Mutating an antibody Fv against an anti-sigma factor antagonist

The target, an anti-sigma factor antagonist or one domain of it: MTEQPQPGGPAVESGRLRVAVAVEPGMGVVTVAGELDHDSVGALDSAFDQLTQAEVSRVLLDCRELGFCDSTGLNALLRARLSAGEAGRRFGLVAPGPQLQRLLTVTGAAEVFEVYPDLDTARVDT

The starting Fv: VH: QVQLVQSGAEVKKPGSSVKVSCKASGGSDAIILISWVRQAPGQGLEWMGRILAFARFRNYAQKFQGRVTITADESTSTAYMELSSLRSEDTAVYYCASLVMEEGSDFPYNIIWGQGTMVTVSS VL: DIQMTQSPSSLSASVGDRVTITCRASQGVTGILAWYQQKPGKAPKLLIYDISNLTTGVPSRFSGSGSGTDFTFTISSLQPEDIATYYCQQFDGRTQTFGGGTKVEIK

Backbone model:
């Protein structure tokens, strides 16, 4: 039996956040929708934990449908970025919406992430 | 509602160090971005530095580079500022401040401040 | 670090007067520019962020403008409760710098 990475694995919902994990060749993609805050960060943390055993050199967080992220959510993103770095993996944000872009700017956190306008752009960056 | 509560006033001798604490209450995760600002008696505001707490990204004003250390303990929701090699001109009120995002179409924010900690440096 | 030169250092005006305070940066401000109010014995309060945006609950008599290196804070009609010291502040993504402050008094 040959297993292929499949996008759109089971979505996990916690609070107002839905999270899905997909593994592609060399890449883990976590897709989020809704609100990332104290009530919902657990689902995001679990999604990144699923990638711990994957043979990937990159982790991408697709933020296109993320409408809200507070300071708790930002902390979860920073935690994920640091963990990826310790594992020798790159970490990137894809399509952060206006609210997340604003949070990154006002905190000065924008410089710690690779940021892409869409997944296609992220996939071609080596 | 998030509040920042600082440790009490301190009197220090020249050459010693001081460590001021800033505890966030009313929210479990308020200690994400903490800045420290001081104000000597009759003087203006002076930014000392900041920490992006979990990421351990710290930035200090050049004036304090080498003398200031800003840390945070996420498990207790507490940030700390330590200033070493104290001099009389370090006598000031020391404030912590945190950024809070507010809801709104233009993504407004506010700054919440601790009550201030008076540090007096005298022989 | 970017230096912020604020003027005047103090002013005295009558209730109803227009008050103007300026800040000049030592180099172009590409990040965030804000204005704070501080009353004696109190922590500062953010009035204006991003040059011209009023913080929630701030009266419309306060305004900010400017670009590049030159920024202006205006109180269109000074009220007794506006007695305070006002500070500009920039944030360039790494470090913050305050202006020297402007003490505003009523004649």
């Amino acid at each position: 039996m040959t297993e292929q990475p499949q996008p759109g694995g089971p979505a996990v919902e916690s609070g107002r956040l839905r999270v899905a994990v997909a593994v592609e060749p060399g890449m883990g993609v976590v897709t989020v929708a809704g609100e990332l805050d104290h009530d919902s960060v657990g689902a995001l943390d679990s999604a990144f934990d699923q990638l711990t055993q994957a043979e990937v050199s990159r982790v991408l967080l697709d933020c296109r449908e993320l409408g809200f992220c507070d300071s708790t959510g930002l902390n979860a993103l920073l935690r994920a970025r640091l963990s990826a770095g310790e594992a020798g993996r790159r970490f990137g944000l894809v399509a952060p919406g206006p609210q997340l872009q604003r949070l990154l700017t006002v905190t000065g956190a924008a410089e710690v992430f690779e940021v892409y306008p869409d997944l296609d752009t992220a996939r071609v960056d080596t | 509602q998030v509040q920042l509560v600082q440790s009490g006033a301190e009197v220090k001798k020249p050459g010693s160090s001081v460590k001021v604490s800033c505890k966030a209450s009313g929210g479990s995760d308020a200690i994400i971005l903490i800045s420290w600002v001081r104000q000597a008696p009759g003087q203006g505001l002076e930014w000392m530095g900041r920490i992006l707490a979990f990421a351990r990204f710290r930035n200090y004003a050049q004036k304090f580079q080498g003398r200031v250390t800003i840390t945070a303990d996420e498990s207790t929701s507490t940030a700390y500022m330590e200033l070493s090699s104290l001099r009389s001109e370090d006598t000031a009120v020391y404030y912590c401040a945190s950024l809070v995002m507010e809801e709104g179409s233009d993504f407004p924010y506010n700054i919440i401040w601790g009550q201030g900690t008076m540090v007096t440096v005298s022989s | 670090d970017i230096q912020m030169t604020q003027s005047p250092s103090s002013l005295s005006a009558s209730v109803g007067d227009r008050v103007t305070i300026t800040c000049r940066a030592s180099q172009g401000v590409t990040g965030i520019l804000a204005w704070y109010q501080q009353k004696p014995g109190k922590a500062p309060k953010l009035l204006i962020y991003d040059i011209s945006n009023l913080t929630t609950g701030v009266p419309s008599r306060f305004s900010g403008s400017g670009s590049g290196t030159d920024f202006t804070f205006t109180i269109s009609s000074l009220q007794p409760e506006d007695i305070a010291t006002y500070y500009c502040q920039q944030f360039d993504g790494r470090t913050q710098t305050f202006g020297g402050g402007t003490k505003v008094e009523i004649k």

The site is mostly helical, running from target C69 to E86 and Q99 to V112, with hydrophobic side chains among polar and charged ones. Numbering is sequential along each chain. All structures and binding effects here are a model's predictions, not measurements. The starting Fv is our first incumbent, the best design so far.

1. Problem: How does the heavy L52→V variant bind compared with the incumbent? Solution: About equally, by prediction. In CDR-H2, leucine rests against target L78 and A109, while the shorter valine keeps only L78. A smaller hydrophobic group seems sufficient.

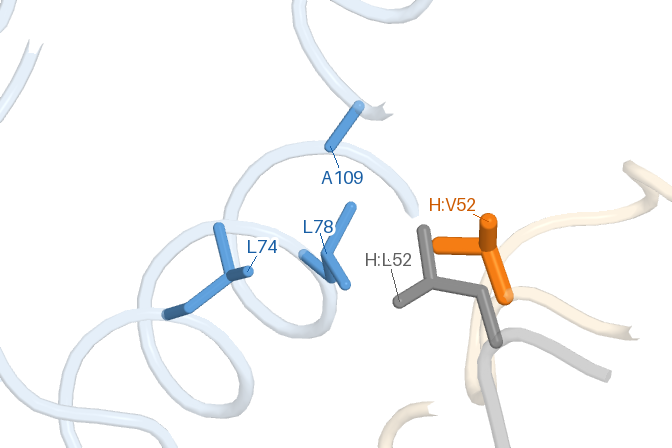
Heavy L52→V beside target L74, L78 and A109, with the old side chain gray, the new orange and target residues blue. In every panel, a dashed line is a polar contact in that particular model; the text counts only contacts that most of the models share.

2. Problem: How does light I32→S affect the favourability of binding? Solution: It is predicted to be essentially unaffected. Serine gives up this CDR-L1 position's contact with target V106, while heavy I32 picks up target L74. Heavy L99 and Y109 still cover V106, which may explain the tolerance.

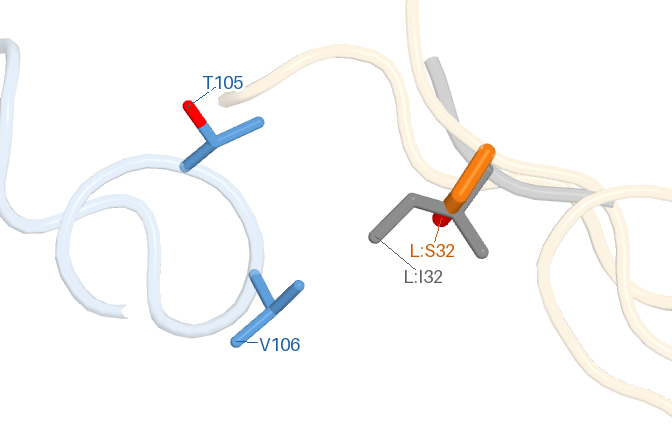
Light I32→S near target T105 and V106.

3. Problem: Would swapping the incumbent for light F91→N improve our hit? Solution: No, the model sees a lateral change. The CDR-L3 ring lies against target T107 and G108; asparagine instead hydrogen-bonds to the backbone of target V106. That bond may offset the lost packing.

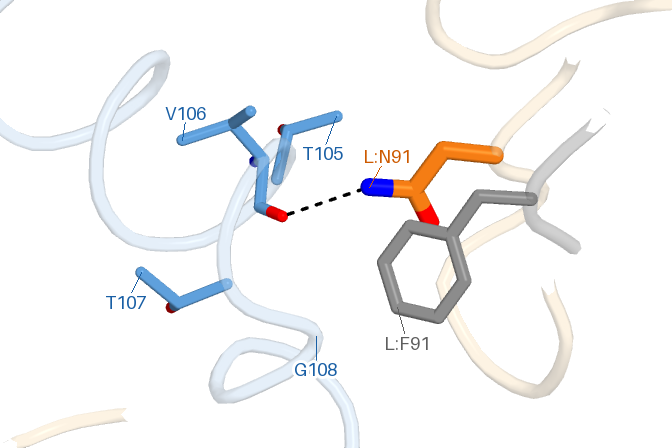
Light F91→N beside target V106, T107 and G108.

4. Problem: Does light D50→G make the binder less sticky? Solution: No, it is expected to be about as sticky. Glycine removes the salt bridge from CDR-L2 to target R102, and nothing replaces it. Such pairs can be worth little when water competes for both charges.

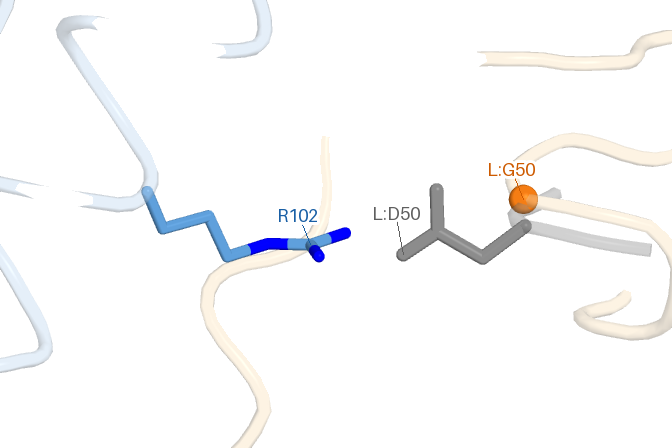
Light D50→G near target R102.

5. Problem: How does the heavy I32→H variant compare with the incumbent? Solution: Its modelled binding is much the same. Isoleucine in CDR-H1 touches target S71 and N75; histidine leaves S71 but adds a hydrogen bond to N75. This polar patch apparently accepts either chemistry.

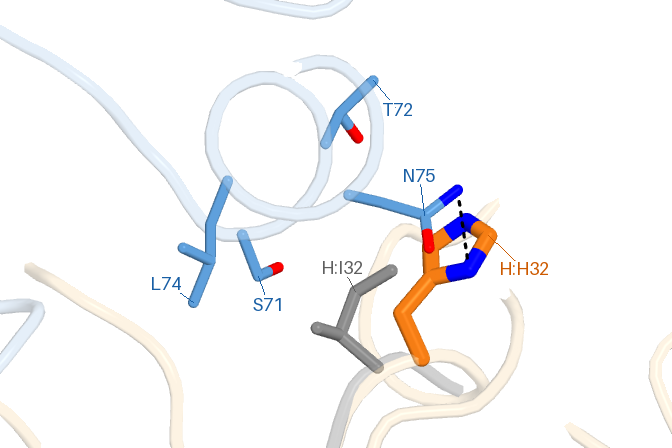
Heavy I32→H beside target S71, T72, L74 and N75.

6. Problem: What does heavy L52→E do to the favourability of binding? Solution: It goes down in the prediction. Glutamate keeps target A109 and reaches V112 but leaves L78, and new backbone hydrogen bonds elsewhere do not rescue it. Since valine is tolerated, the likely cost is a charge in hydrophobic surroundings.

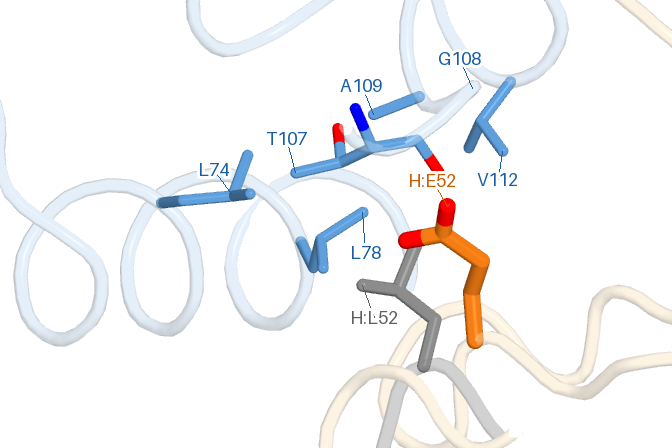
Heavy L52→E among target L78, A109 and V112.

7. Problem: Would heavy R56→Y give us a better hit? Solution: No, the computed result is a draw. The CDR-H2 arginine only grazes target L82 and E86. Tyrosine settles onto L82, but heavy A55 loses target L78, so one hydrophobic contact may simply replace another.

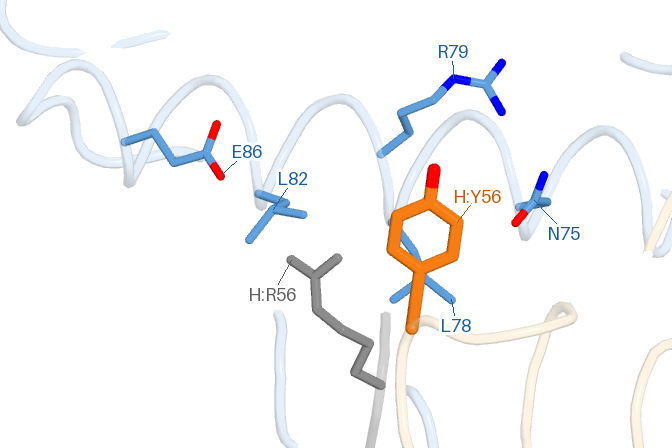
Heavy R56→Y near target L78, L82 and E86.

8. Problem: Is the binder less sticky with heavy I32→T? Solution: No, predicted stickiness holds. Threonine, branched like isoleucine, keeps target N75 and trades S71 for L74. As with histidine, the position appears undemanding.

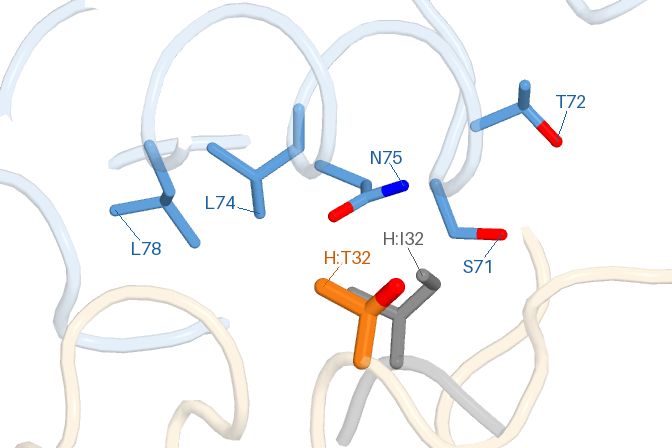
Heavy I32→T beside target S71, L74 and N75.

9. Problem: How does the heavy M101→I variant bind relative to the incumbent? Solution: More tightly, by prediction, so it becomes the incumbent. Both CDR-H3 side chains meet target L103, but isoleucine is less flexible and may fit at a smaller entropic cost. Heavy R50 and D106 gain hydrogen bonds involving target G108 and R102, and heavy R56 reaches L82, though heavy L52 leaves L78. Those bonds also appear with heavy L52→E, so they alone are unlikely to explain the gain.

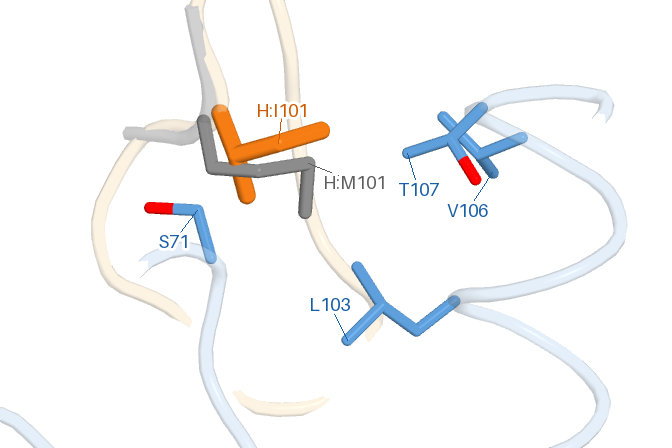
Heavy M101→I near target L103, V106 and T107, with the old binder laid onto the new pose.

10. Problem: How does the favourability of binding respond to heavy D29→Q? Solution: The model finds little difference. The CDR-H1 aspartate hydrogen-bonds to target T72 and N75, whereas glutamine makes no lasting contact. Heavy A30 now touches target S71, and the lost bonds seem dispensable.

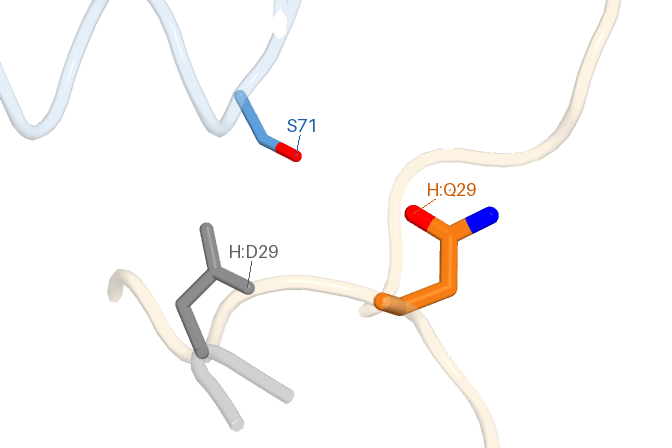
Heavy D29→Q near target S71, with the old binder laid onto the new pose.

11. Problem: Would replacing the incumbent with heavy L33→S improve our hit? Solution: Yes, it is a predicted improvement, and the new incumbent, retaining heavy I101. Leucine presses on target T107, which serine only brushes. The backbones of heavy D29 and I31 now hydrogen-bond to target N75, and heavy R50 lies against G108. Removing bulk perhaps lets CDR-H1 settle closer to the helix.

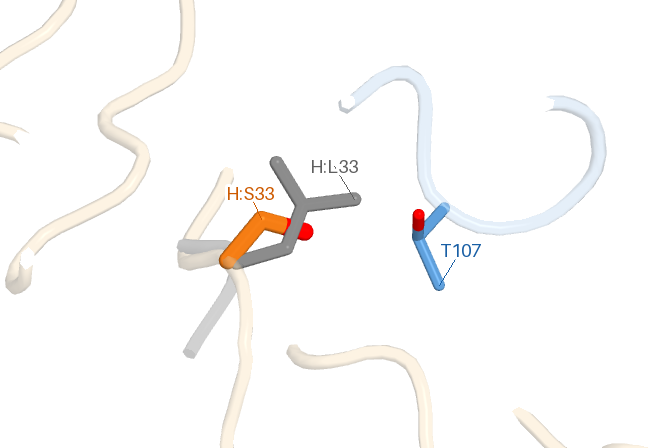
Heavy L33→S beside target T107.

12. Problem: Does heavy A55→V leave the binder less sticky? Solution: Yes, less sticky in the model. Both CDR-H2 residues touch target L78, but with valine, heavy F54 loses target R79, heavy R56 loses L82, and heavy I31 loses its bond to N75. The extra methyl groups probably nudge the loop away.

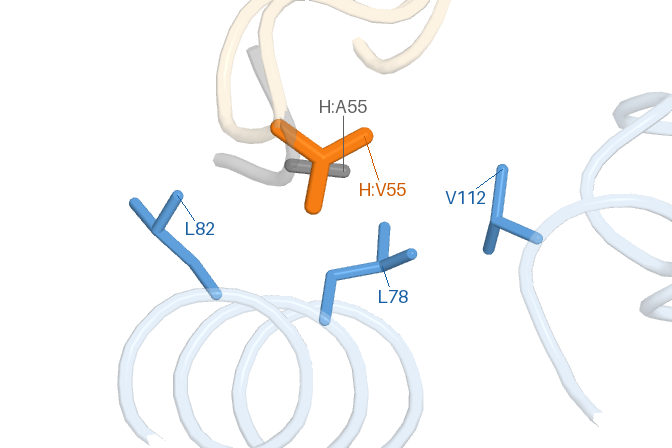
Heavy A55→V beside target L78, L82 and V112.

13. Problem: How does the heavy E103→S variant bind compared with the incumbent? Solution: Just as well, by computation. Neither side chain at this CDR-H3 position stays in contact with the target, so the charge presumably matters little.

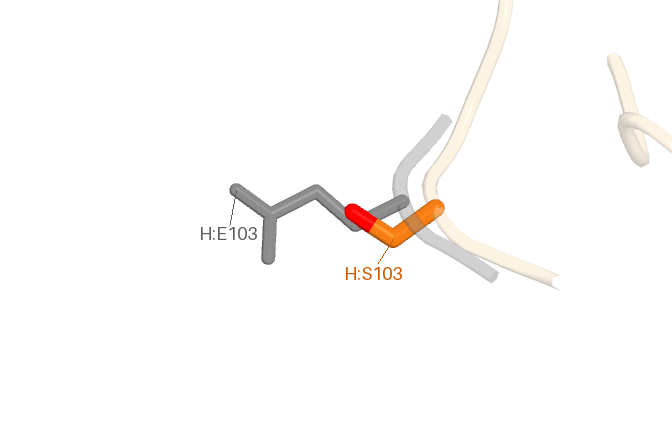
Heavy E103→S, with no target residue close enough to draw.

14. Problem: How does heavy F107→D affect the favourability of binding? Solution: It is predicted to fall. The CDR-H3 ring spreads over target Q99, R102 and L103. Aspartate holds none of them, forming no salt bridge with R102, and heavy D106 loses its backbone bond to that arginine. This patch seems to need a broad nonpolar face.

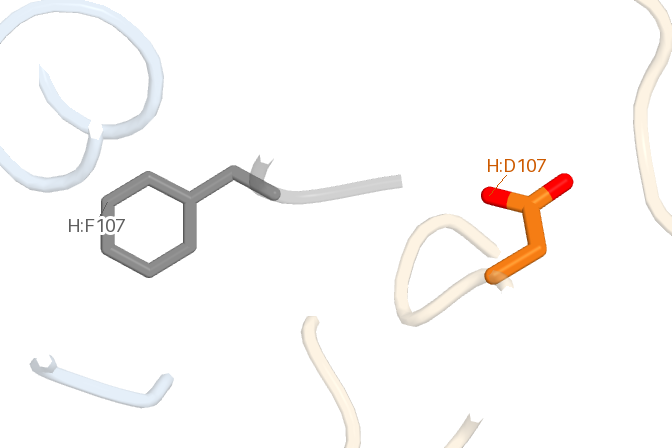
Heavy F107→D, with the old binder laid onto the new pose and no target residue close enough to draw.

15. Problem: Would adopting heavy R50→Y improve our hit? Solution: No, the model calls it a setback. This CDR-H2 arginine hydrogen-bonds to the backbone of target T107 and G108 and forms a salt bridge with E111. Tyrosine merely skims T107 and G108, probably because it cannot supply the same charge and multiple hydrogen-bond donors.

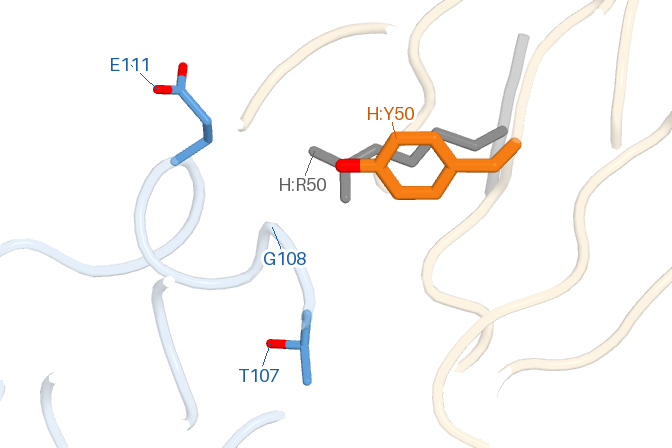
Heavy R50→Y beside target T107, G108 and E111.

16. Problem: Does the binder become less sticky with light F91→L? Solution: Yes, far less sticky by prediction. Phenylalanine sits on target G108, while leucine shifts to V106; heavy R50 loses its bond to G108 and heavy A55 leaves L78. Asparagine is tolerated in the starting background, so a ring is not always required. Leucine may fail by offering neither a flat face nor a side-chain hydrogen bond, though the contacts do not fully explain so large a drop.

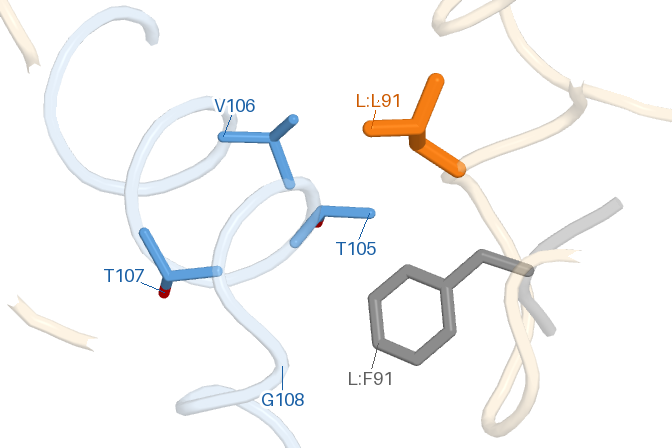
Light F91→L beside target V106, T107 and G108.

17. Problem: How does the light R94→N variant bind relative to the incumbent? Solution: More weakly, the model predicts. The CDR-L3 arginine lies along target E111 and forms a salt bridge with it. Asparagine, shorter and neutral, hardly reaches it, suggesting that this charge pair matters.

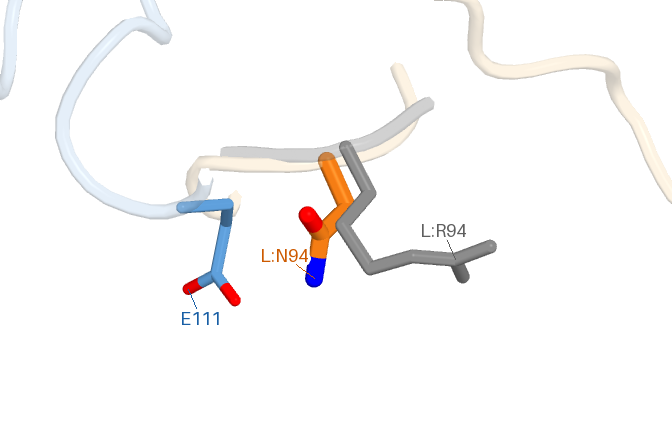
Light R94→N near target E111.

The best design carries heavy L33→S + M101→I and is predicted to bind far better than the start, with a confidently modelled interface: VH: QVQLVQSGAEVKKPGSSVKVSCKASGGSDAIISISWVRQAPGQGLEWMGRILAFARFRNYAQKFQGRVTITADESTSTAYMELSSLRSEDTAVYYCASLVIEEGSDFPYNIIWGQGTMVTVSS VL: DIQMTQSPSSLSASVGDRVTITCRASQGVTGILAWYQQKPGKAPKLLIYDISNLTTGVPSRFSGSGSGTDFTFTISSLQPEDIATYYCQQFDGRTQTFGGGTKVEIK

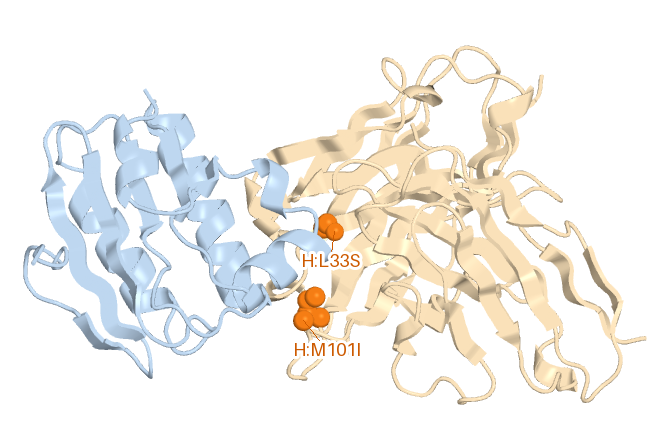
The final complex, target pale blue and binder pale orange, with side chains that differ from the start as orange spheres.

What does this target want from a binder? The predictions favor arginines at heavy 50 and light 94, both pairing with target E111, with the former also gripping the T107 and G108 backbone. They favor hydrophobic cover for target L103 from heavy I101 and F107, and keeping light F91 against G108. Small side chains suit heavy 33 and 55, apparently leaving room for CDR-H1 to reach target N75 and CDR-H2 to meet L78, R79 and L82. Heavy 29, 32, 56 and 103 and light 32 and 50 tolerate the mutations tried. The predictions argue against acidic residues at heavy 52 or 107, extra bulk at heavy 55, losing either arginine at E111, and especially leucine at light 91.